A phenylalanine stands out on one helix of the target, a bacterial DUF488 domain-containing protein, with a proline, a methionine and several glutamates around it. The binder is a 72-residue minibinder with two helices. All structures and binding outcomes here come from a prediction model, and none has been measured.

Target sequence: MVASTIGYQDTTLAAFHDTLRQNGVEVLIDVRAIAASRRPGFSKRLLANGIATFGIDYLHLRDLGTPASGRQAAREGRTAEMRAIYEKHLETPEANFAFMELKELVRGGKHICLLCFERDHKSCHRAVLAERLEQGIGAKFIHLEPLPPQP

Starting binder: HLEFFIQLAQRLQKRARRLQRSRARRRRRRRPPREGGEGGPREEEEEEDEADDVRQAFERALRFALELYQSQ

A model of the two together, with the target as the first chain:
Amino acid sequence: MVASTIGYQDTTLAAFHDTLRQNGVEVLIDVRAIAASRRPGFSKRLLANGIATFGIDYLHLRDLGTPASGRQAAREGRTAEMRAIYEKHLETPEANFAFMELKELVRGGKHICLLCFERDHKSCHRAVLAERLEQGIGAKFIHLEPLPPQP
Amino acid sequence: HLEFFIQLAQRLQKRARRLQRSRARRRRRRRPPREGGEGGPREEEEEEDEADDVRQAFERALRFALELYQSQ
Repeated sequence: MVASTIGYQDTTLAAFHDTLRQNGVEVLIDVRAIAASRRPGFSKRLLANGIATFGIDYLHLRDLGTPASGRQAAREGRTAEMRAIYEKHLETPEANFAFMELKELVRGGKHICLLCFERDHKSCHRAVLAERLEQGIGAKFIHLEPLPPQP
Repeated sequence: HLEFFIQLAQRLQKRARRLQRSRARRRRRRRPPREGGEGGPREEEEEEDEADDVRQAFERALRFALELYQSQ
């Protein structure tokens, strides 16, 4: 099973789209707690509509998003604290159910790609999800990094 | 487990009622748009989106629970 992650920090919408297409992504799974974005084209509705033109499906699993305290830890560079908060969040019934759904989507054989903001997956809760799926069902994750804007 | 889904449904219902109260407050206030602050157009859009997600999550959880029941 091969799956991906992607972040949109420091990239353009065009490069983001190209990266998804070139890597054969079939379903983009949005794991942001807040899907509104000031980056043009990355708010939930616009993002979903944009990738639909390439035949890429969109699903927002909001309950796999990081709680506000974890998002603050991440903004301040405290990655270990963010991960601890996120691990505890995954124990809630809502997040647990959303993770069960994610696991079944990955087992379903389509190329699933997890979306959040950060360019470096290690700074983001999506790494926790990827690690759990690798350990739990043997998925192999590829962490995609779209090209940055040209100077 | 059935207790897991009962707990999940209760938490989703509590969240839906909180969002319903928040939406009702906005309708009664009928306020002019606020620029850049909490409760502005972006926050309202996010609340409406969360309400839709909660409804869809509840429906998916219910379907999942029914499938487990039928498999018994």

That phenylalanine is F97, and at the start it touches binder F4, F5, L8, R60, A61 and F64. Binder R11, R15 and R60 pair with target E94, D63 and E101, while binder E46, D49 and D53 meet a basic patch formed by target K44 and R62. Each round edits the template, meaning the best binder so far.

## Round 1

For R11→I with R15→N, the model expects binding to fall sharply. In the template, these helix 1 arginines form salt bridges with target E94 and D63. The variant has no reliable pose, so the explanation is an inference: neutral side chains leave both acids without these partners. The template stays.

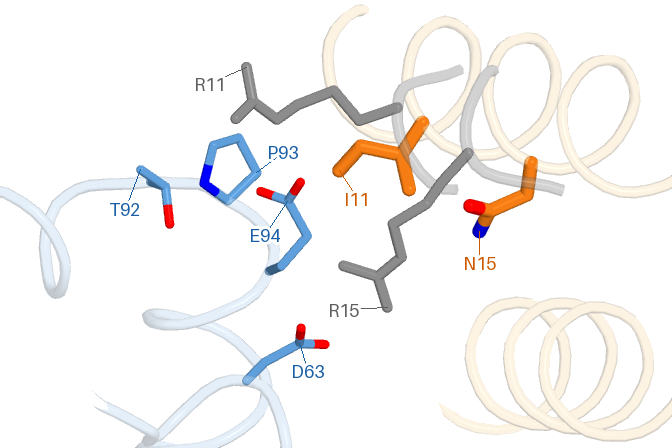
R11→I and R15→N laid onto the template's pose near target D63, P93 and E94, with old side chains gray, new ones orange and target residues blue. The close-ups each come from a single predicted structure, whose polar contacts are dashed; the text counts only contacts that most of the models share.

## Round 2

If R11→K and F64→G are made, the binder is predicted to bind far worse, so neither is kept. Lysine retains the charge facing target E94, but glycine removes the ring lying against target F97 and M100 and may loosen helix 2. The new contacts are uncertain.

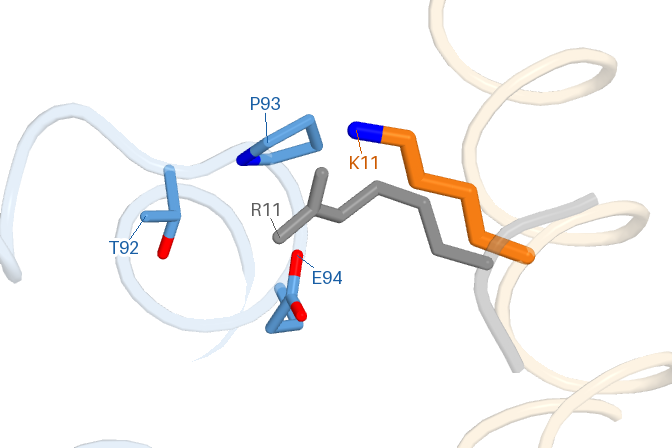
R11→K beside target T92, P93 and E94.

## Round 3

The form with F5→Y, R11→H, E46→G and D53→R performs far worse than the template in the model and is dropped. Binder E46 and D53 both pair with target R62 beforehand. No dependable pose emerges, but removing one acid and reversing the other's charge could turn attraction into repulsion.

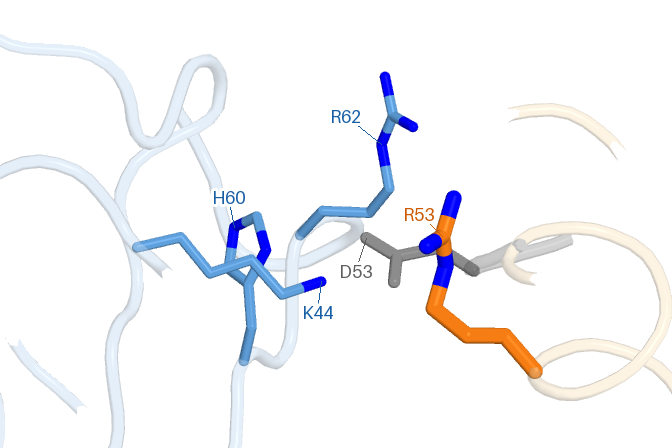
D53→R beside target K44, H60 and R62.

## Round 4

After F4→Y and R60→P, the modelled interface is plausibly much less stable, and the template stands. The variant cannot be placed with confidence. Proline gives up the bridge to target E101 and probably distorts helix 2, while tyrosine brings a hydroxyl to the largely nonpolar patch at target P93, F97 and M100.

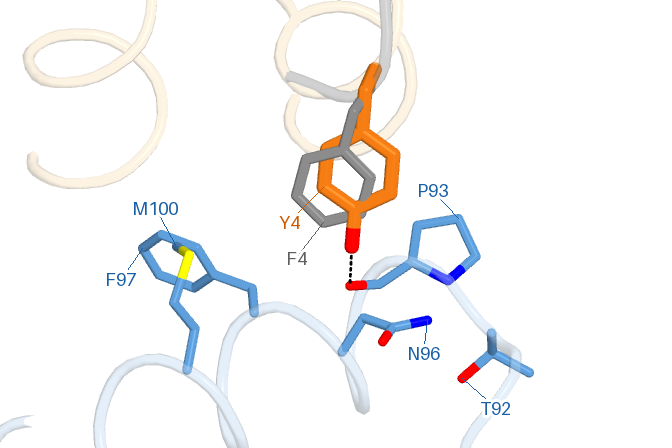
F4→Y among target P93, N96, F97 and M100.

## Round 5

The predicted outcome for F4→A, Q7→R, R11→G and D53→F, relative to the template, is a large loss. Two side chains that cover target P93 are cut short, and a nonpolar ring replaces the acid bridging target K44 and R62. Any of these could matter, and the pose is unresolved. Nothing carries forward.

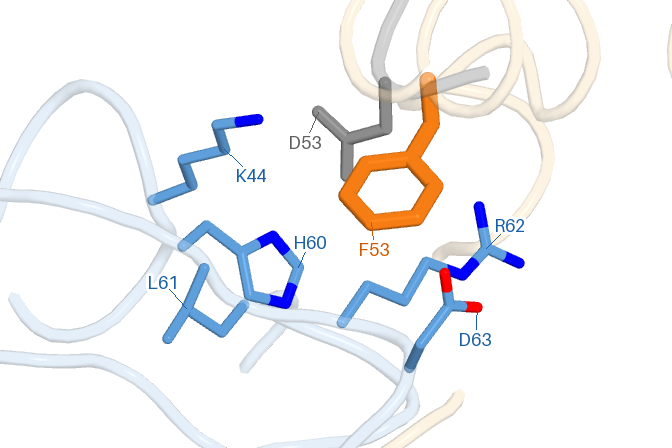
D53→F near target K44, H60, R62 and D63.

## Round 6

The variant with R17→P and S22→R is compared with the template, and its predicted binding is judged worse. Neither original residue holds a steady target contact and the new pose is uncertain, so contacts do not explain this. Proline may disrupt helix 1. Both edits are discarded.

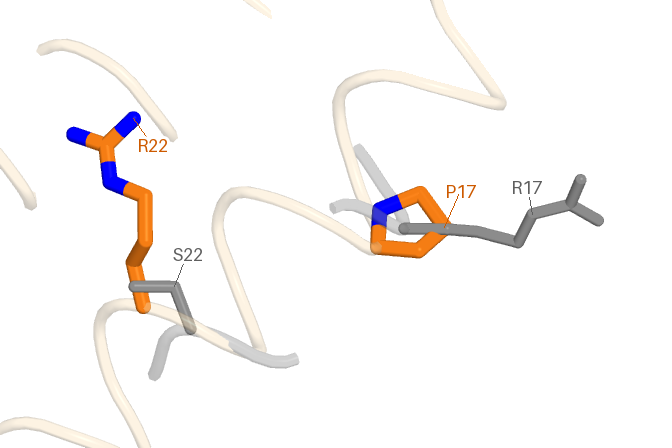
R17→P and S22→R, with no target residue close enough to draw.

## Round 7

For R42→Q with R60→S, the model expects a steep drop in binding, leaving the template unchanged. Binder R42 rests on target A36, while R60 lies against target F97 and pairs with E101. Serine is short and neutral, so it probably does neither job, though there is no trustworthy pose to check.

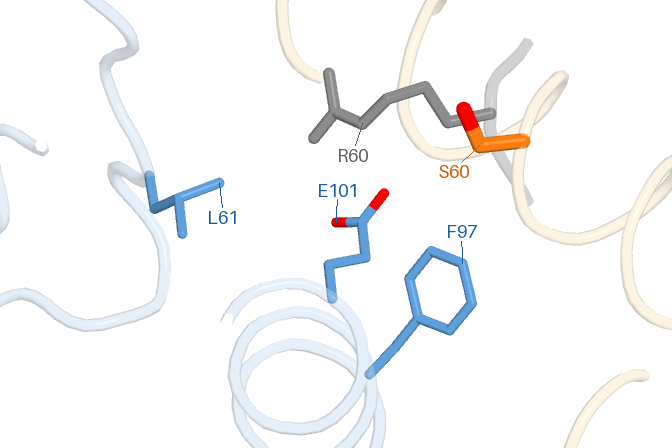
R60→S near target L61, F97 and E101.

## Round 8

If L8→N and A61→F are made, the binder is expected to bind much worse, and the pair is set aside. Both original residues touch target F97. The new arrangement is unclear, but asparagine is a polar substitute in a greasy contact, and phenylalanine may crowd a space that suits alanine.

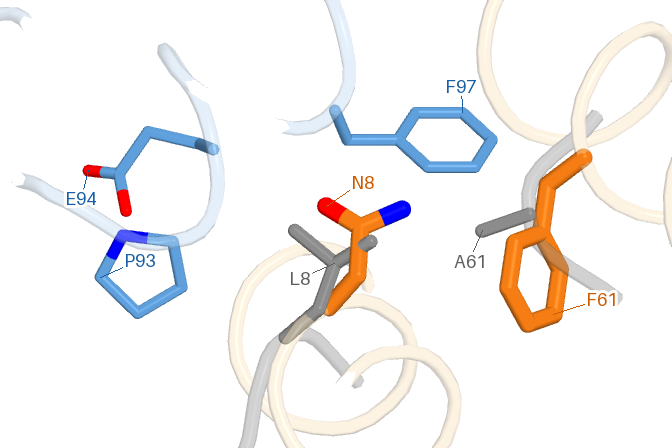
L8→N and A61→F around target P93, E94 and F97.

## Round 9

The form carrying F5→Y, R15→A, R42→Q and D53→E is predicted to perform far below the template, which stays. Alanine cannot bridge to target D63, and glutamate keeps the charge facing target K44 and R62 but lengthens its reach. With no settled pose, the cause remains open.

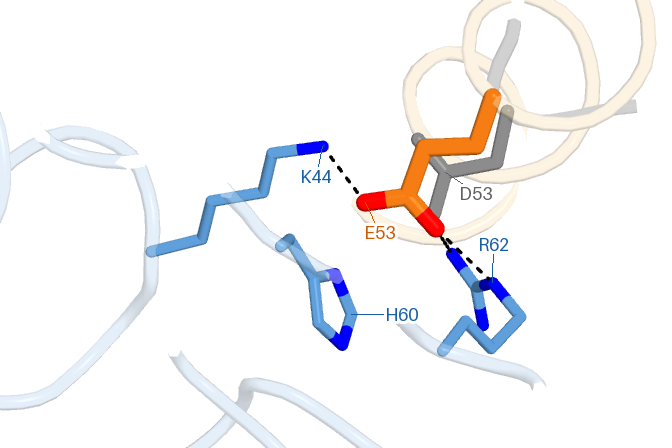
D53→E beside target K44, H60 and R62.

## Round 10

After F4→T and R15→K, the computed interface is plausibly less stable, so neither edit is adopted. Threonine probably covers less of target F97 and M100 than the ring does, and lysine may meet target D63 less well than arginine. The model offers no firm placement to confirm either idea.

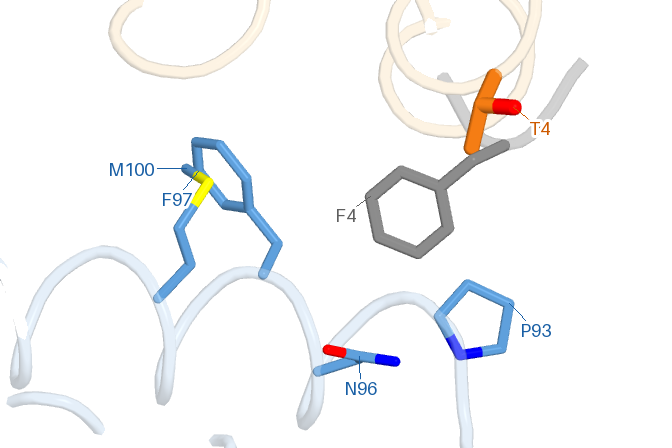
F4→T among target P93, N96, F97 and M100.

## Round 11

For R15→Q with R42→K, the predicted outcome against the template is a loss, and both are dropped. Lysine keeps the charge near target A36, whereas glutamine removes the charge paired with target D63. That missing bridge is a reasonable suspect, although the variant's pose is unreliable.

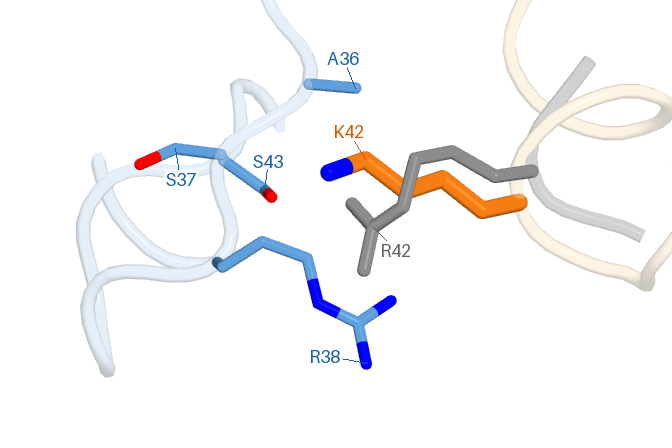
R42→K beside target A36, S37, R38 and S43.

## Round 12

The variant with Q7→V and R42→L is judged better than the template in predicted binding, and replaces it. Where R42 touches only target A36, L42 also lies against S37 and R38. Leucine may fit this loop better because it brings no positive charge near target R38. Binder V7 only grazes target P93, which Q7 contacted more fully.

Elsewhere, binder E46 gains a hydrogen bond to the backbone of target A35, and binder D49 loses its bridges to target K44 and R62. Neither edit can be credited alone.

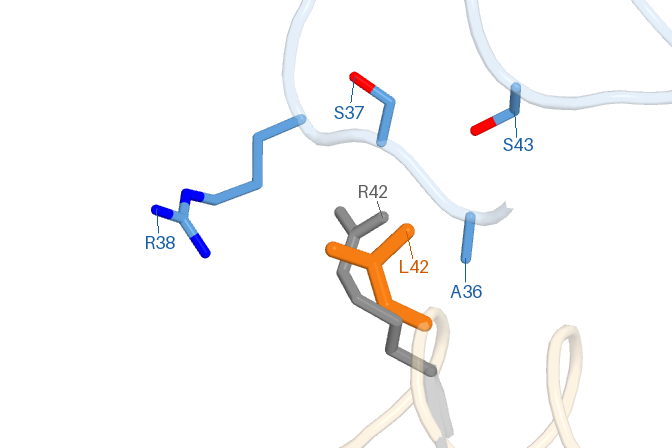
R42→L beside target A36, S37, R38 and S43.

## Round 13

For G40→L, D49→N, E50→H and F58→I, the model expects binding to rise, and all four enter the template. Binder N49 and H50 lean on target K44 and R62 as the acids did, suggesting that negative charge is dispensable here. Positions 40 and 58 have no lasting target contact before or after. Binder R15 adds a bridge to target E94 and binder E45 settles against target A36, though which edit causes this is unclear.

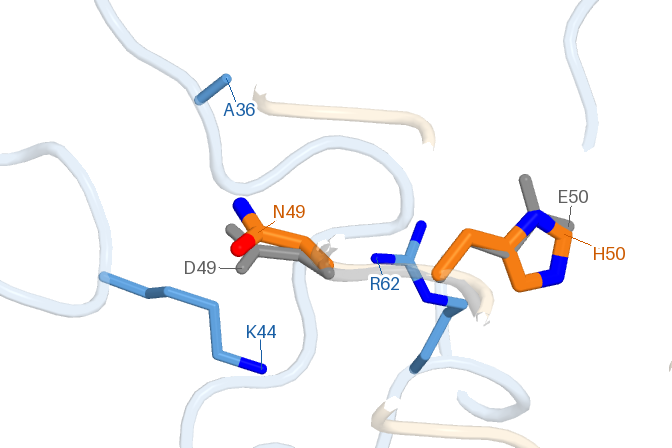
D49→N and E50→H near target A36, K44 and R62.

## Round 14

If F4→H and R15→Y are made, predicted binding becomes far worse, so the template holds. Binder R15 now pairs with both target D63 and E94, which neutral tyrosine cannot do through charge. Histidine also puts a more polar ring by target F97 and M100. Both explanations are tentative without a credible pose.

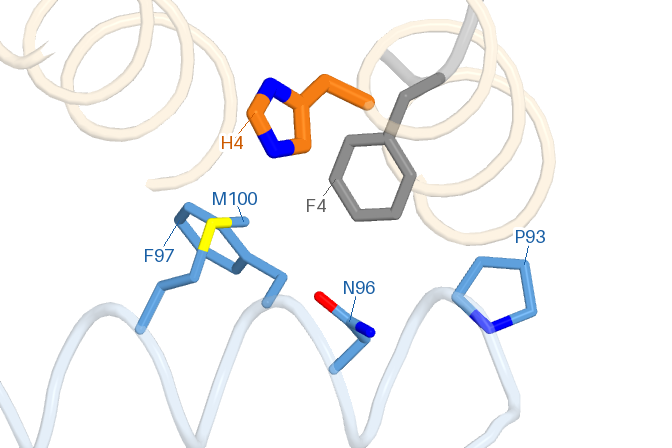
F4→H laid onto the template's pose among target P93, N96, F97 and M100.

## Round 15

The form with R28→A and A57→V outperforms the template in the model and takes its place. Binder A57 only brushes target F97, whereas V57 sits against it, plausibly filling a small nonpolar gap. Position 28 makes no steady target contact either way, but its contribution cannot be excluded.

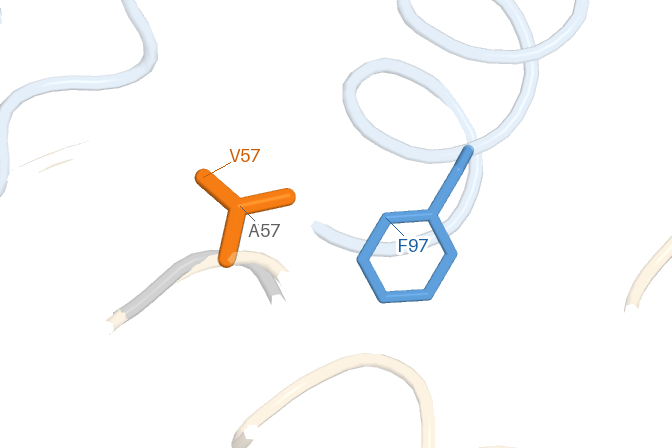
A57→V beside target F97.

## Round 16

After L12→W and E45→K, the predicted interface is plausibly far less stable, and neither is retained. Binder L12 just reaches target E94, so tryptophan may be too bulky there. Lysine reverses the charge beside target A36, on a loop that already carries R38. The new contacts cannot be read with confidence.

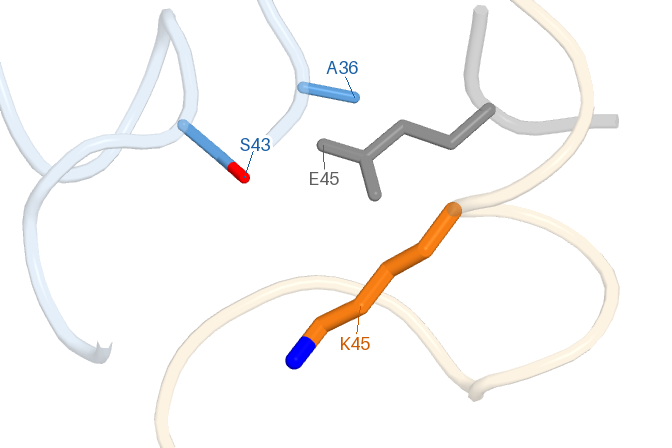
E45→K near target A36 and S43.

## Round 17

The computed outcome for H1→M, G39→D and A51→V is a gain over the template, and all three carry forward. None of these positions touches the target steadily, before or after. Binder F64 gains a contact with target E104, but the edited residues' own contacts do not explain the improvement.

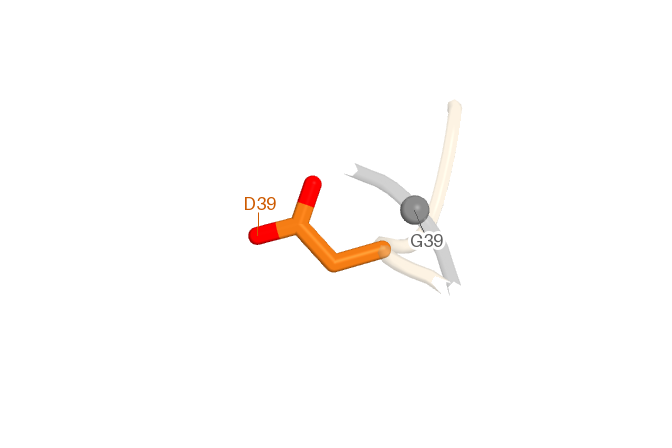
G39→D, with no target residue near enough to show.

## Round 18

The variant with E46→D, D53→A and F64→L is judged far worse in predicted binding, so the template remains. Binder E46 reaches both target R62 and the backbone of A35 and A36, a span aspartate may be too short for. Alanine forfeits another bridge to target R62, and leucine offers less surface to target F97 and M100. No clear pose separates these effects.

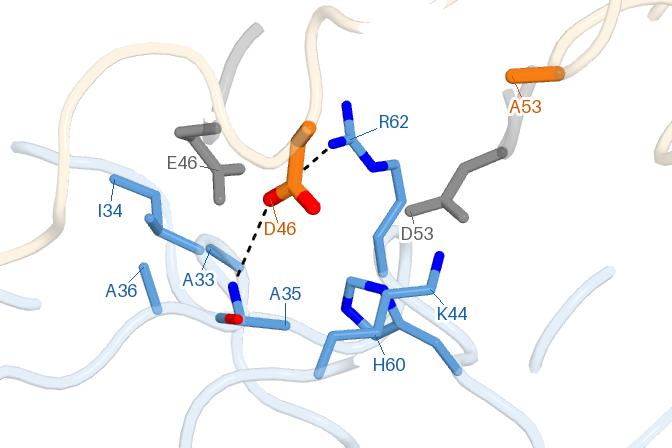
E46→D and D53→A near target I34, A35, A36, K44 and R62.

## The final template

The best design is the round 17 template, predicted to bind far better than the start and modelled with a confident interface. It carries H1→M, Q7→V, R28→A, G39→D, G40→L, R42→L, D49→N, E50→H, A51→V, A57→V and F58→I.

Final binder: MLEFFIVLAQRLQKRARRLQRSRARRRARRRPPREGGEDLPLEEEEEENHVDDVRQVIERALRFALELYQSQ

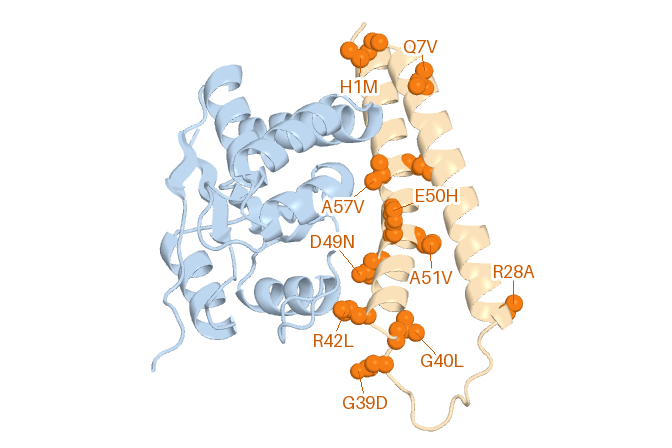
The whole final complex, with the target pale blue, the binder pale orange and side chains that differ from the start as orange spheres.

## What this target wants

Every round combines edits, so preferences at single positions are inferred. The predictions favor a nonpolar enclosure for target F97, built from binder phenylalanines at 4, 5 and 64, leucine at 8, valine at 57 and alanine at 61. Around it, they favor arginines at binder 11, 15 and 60 to meet target E94, D63 and E101.

Target R62 is best served by binder E46 and D53, with E46 also bonding to the target's loop backbone. Leucine at binder 42 and glutamate at 45 suit the loop around target A36, while binder 49 and 50 need no negative charge. The predictions disfavor proline within the helices, smaller or more polar replacements at binder 4, 8 and 64, large rings at 12 and 61, loss of the paired arginines, and positive charge at 45 or 53.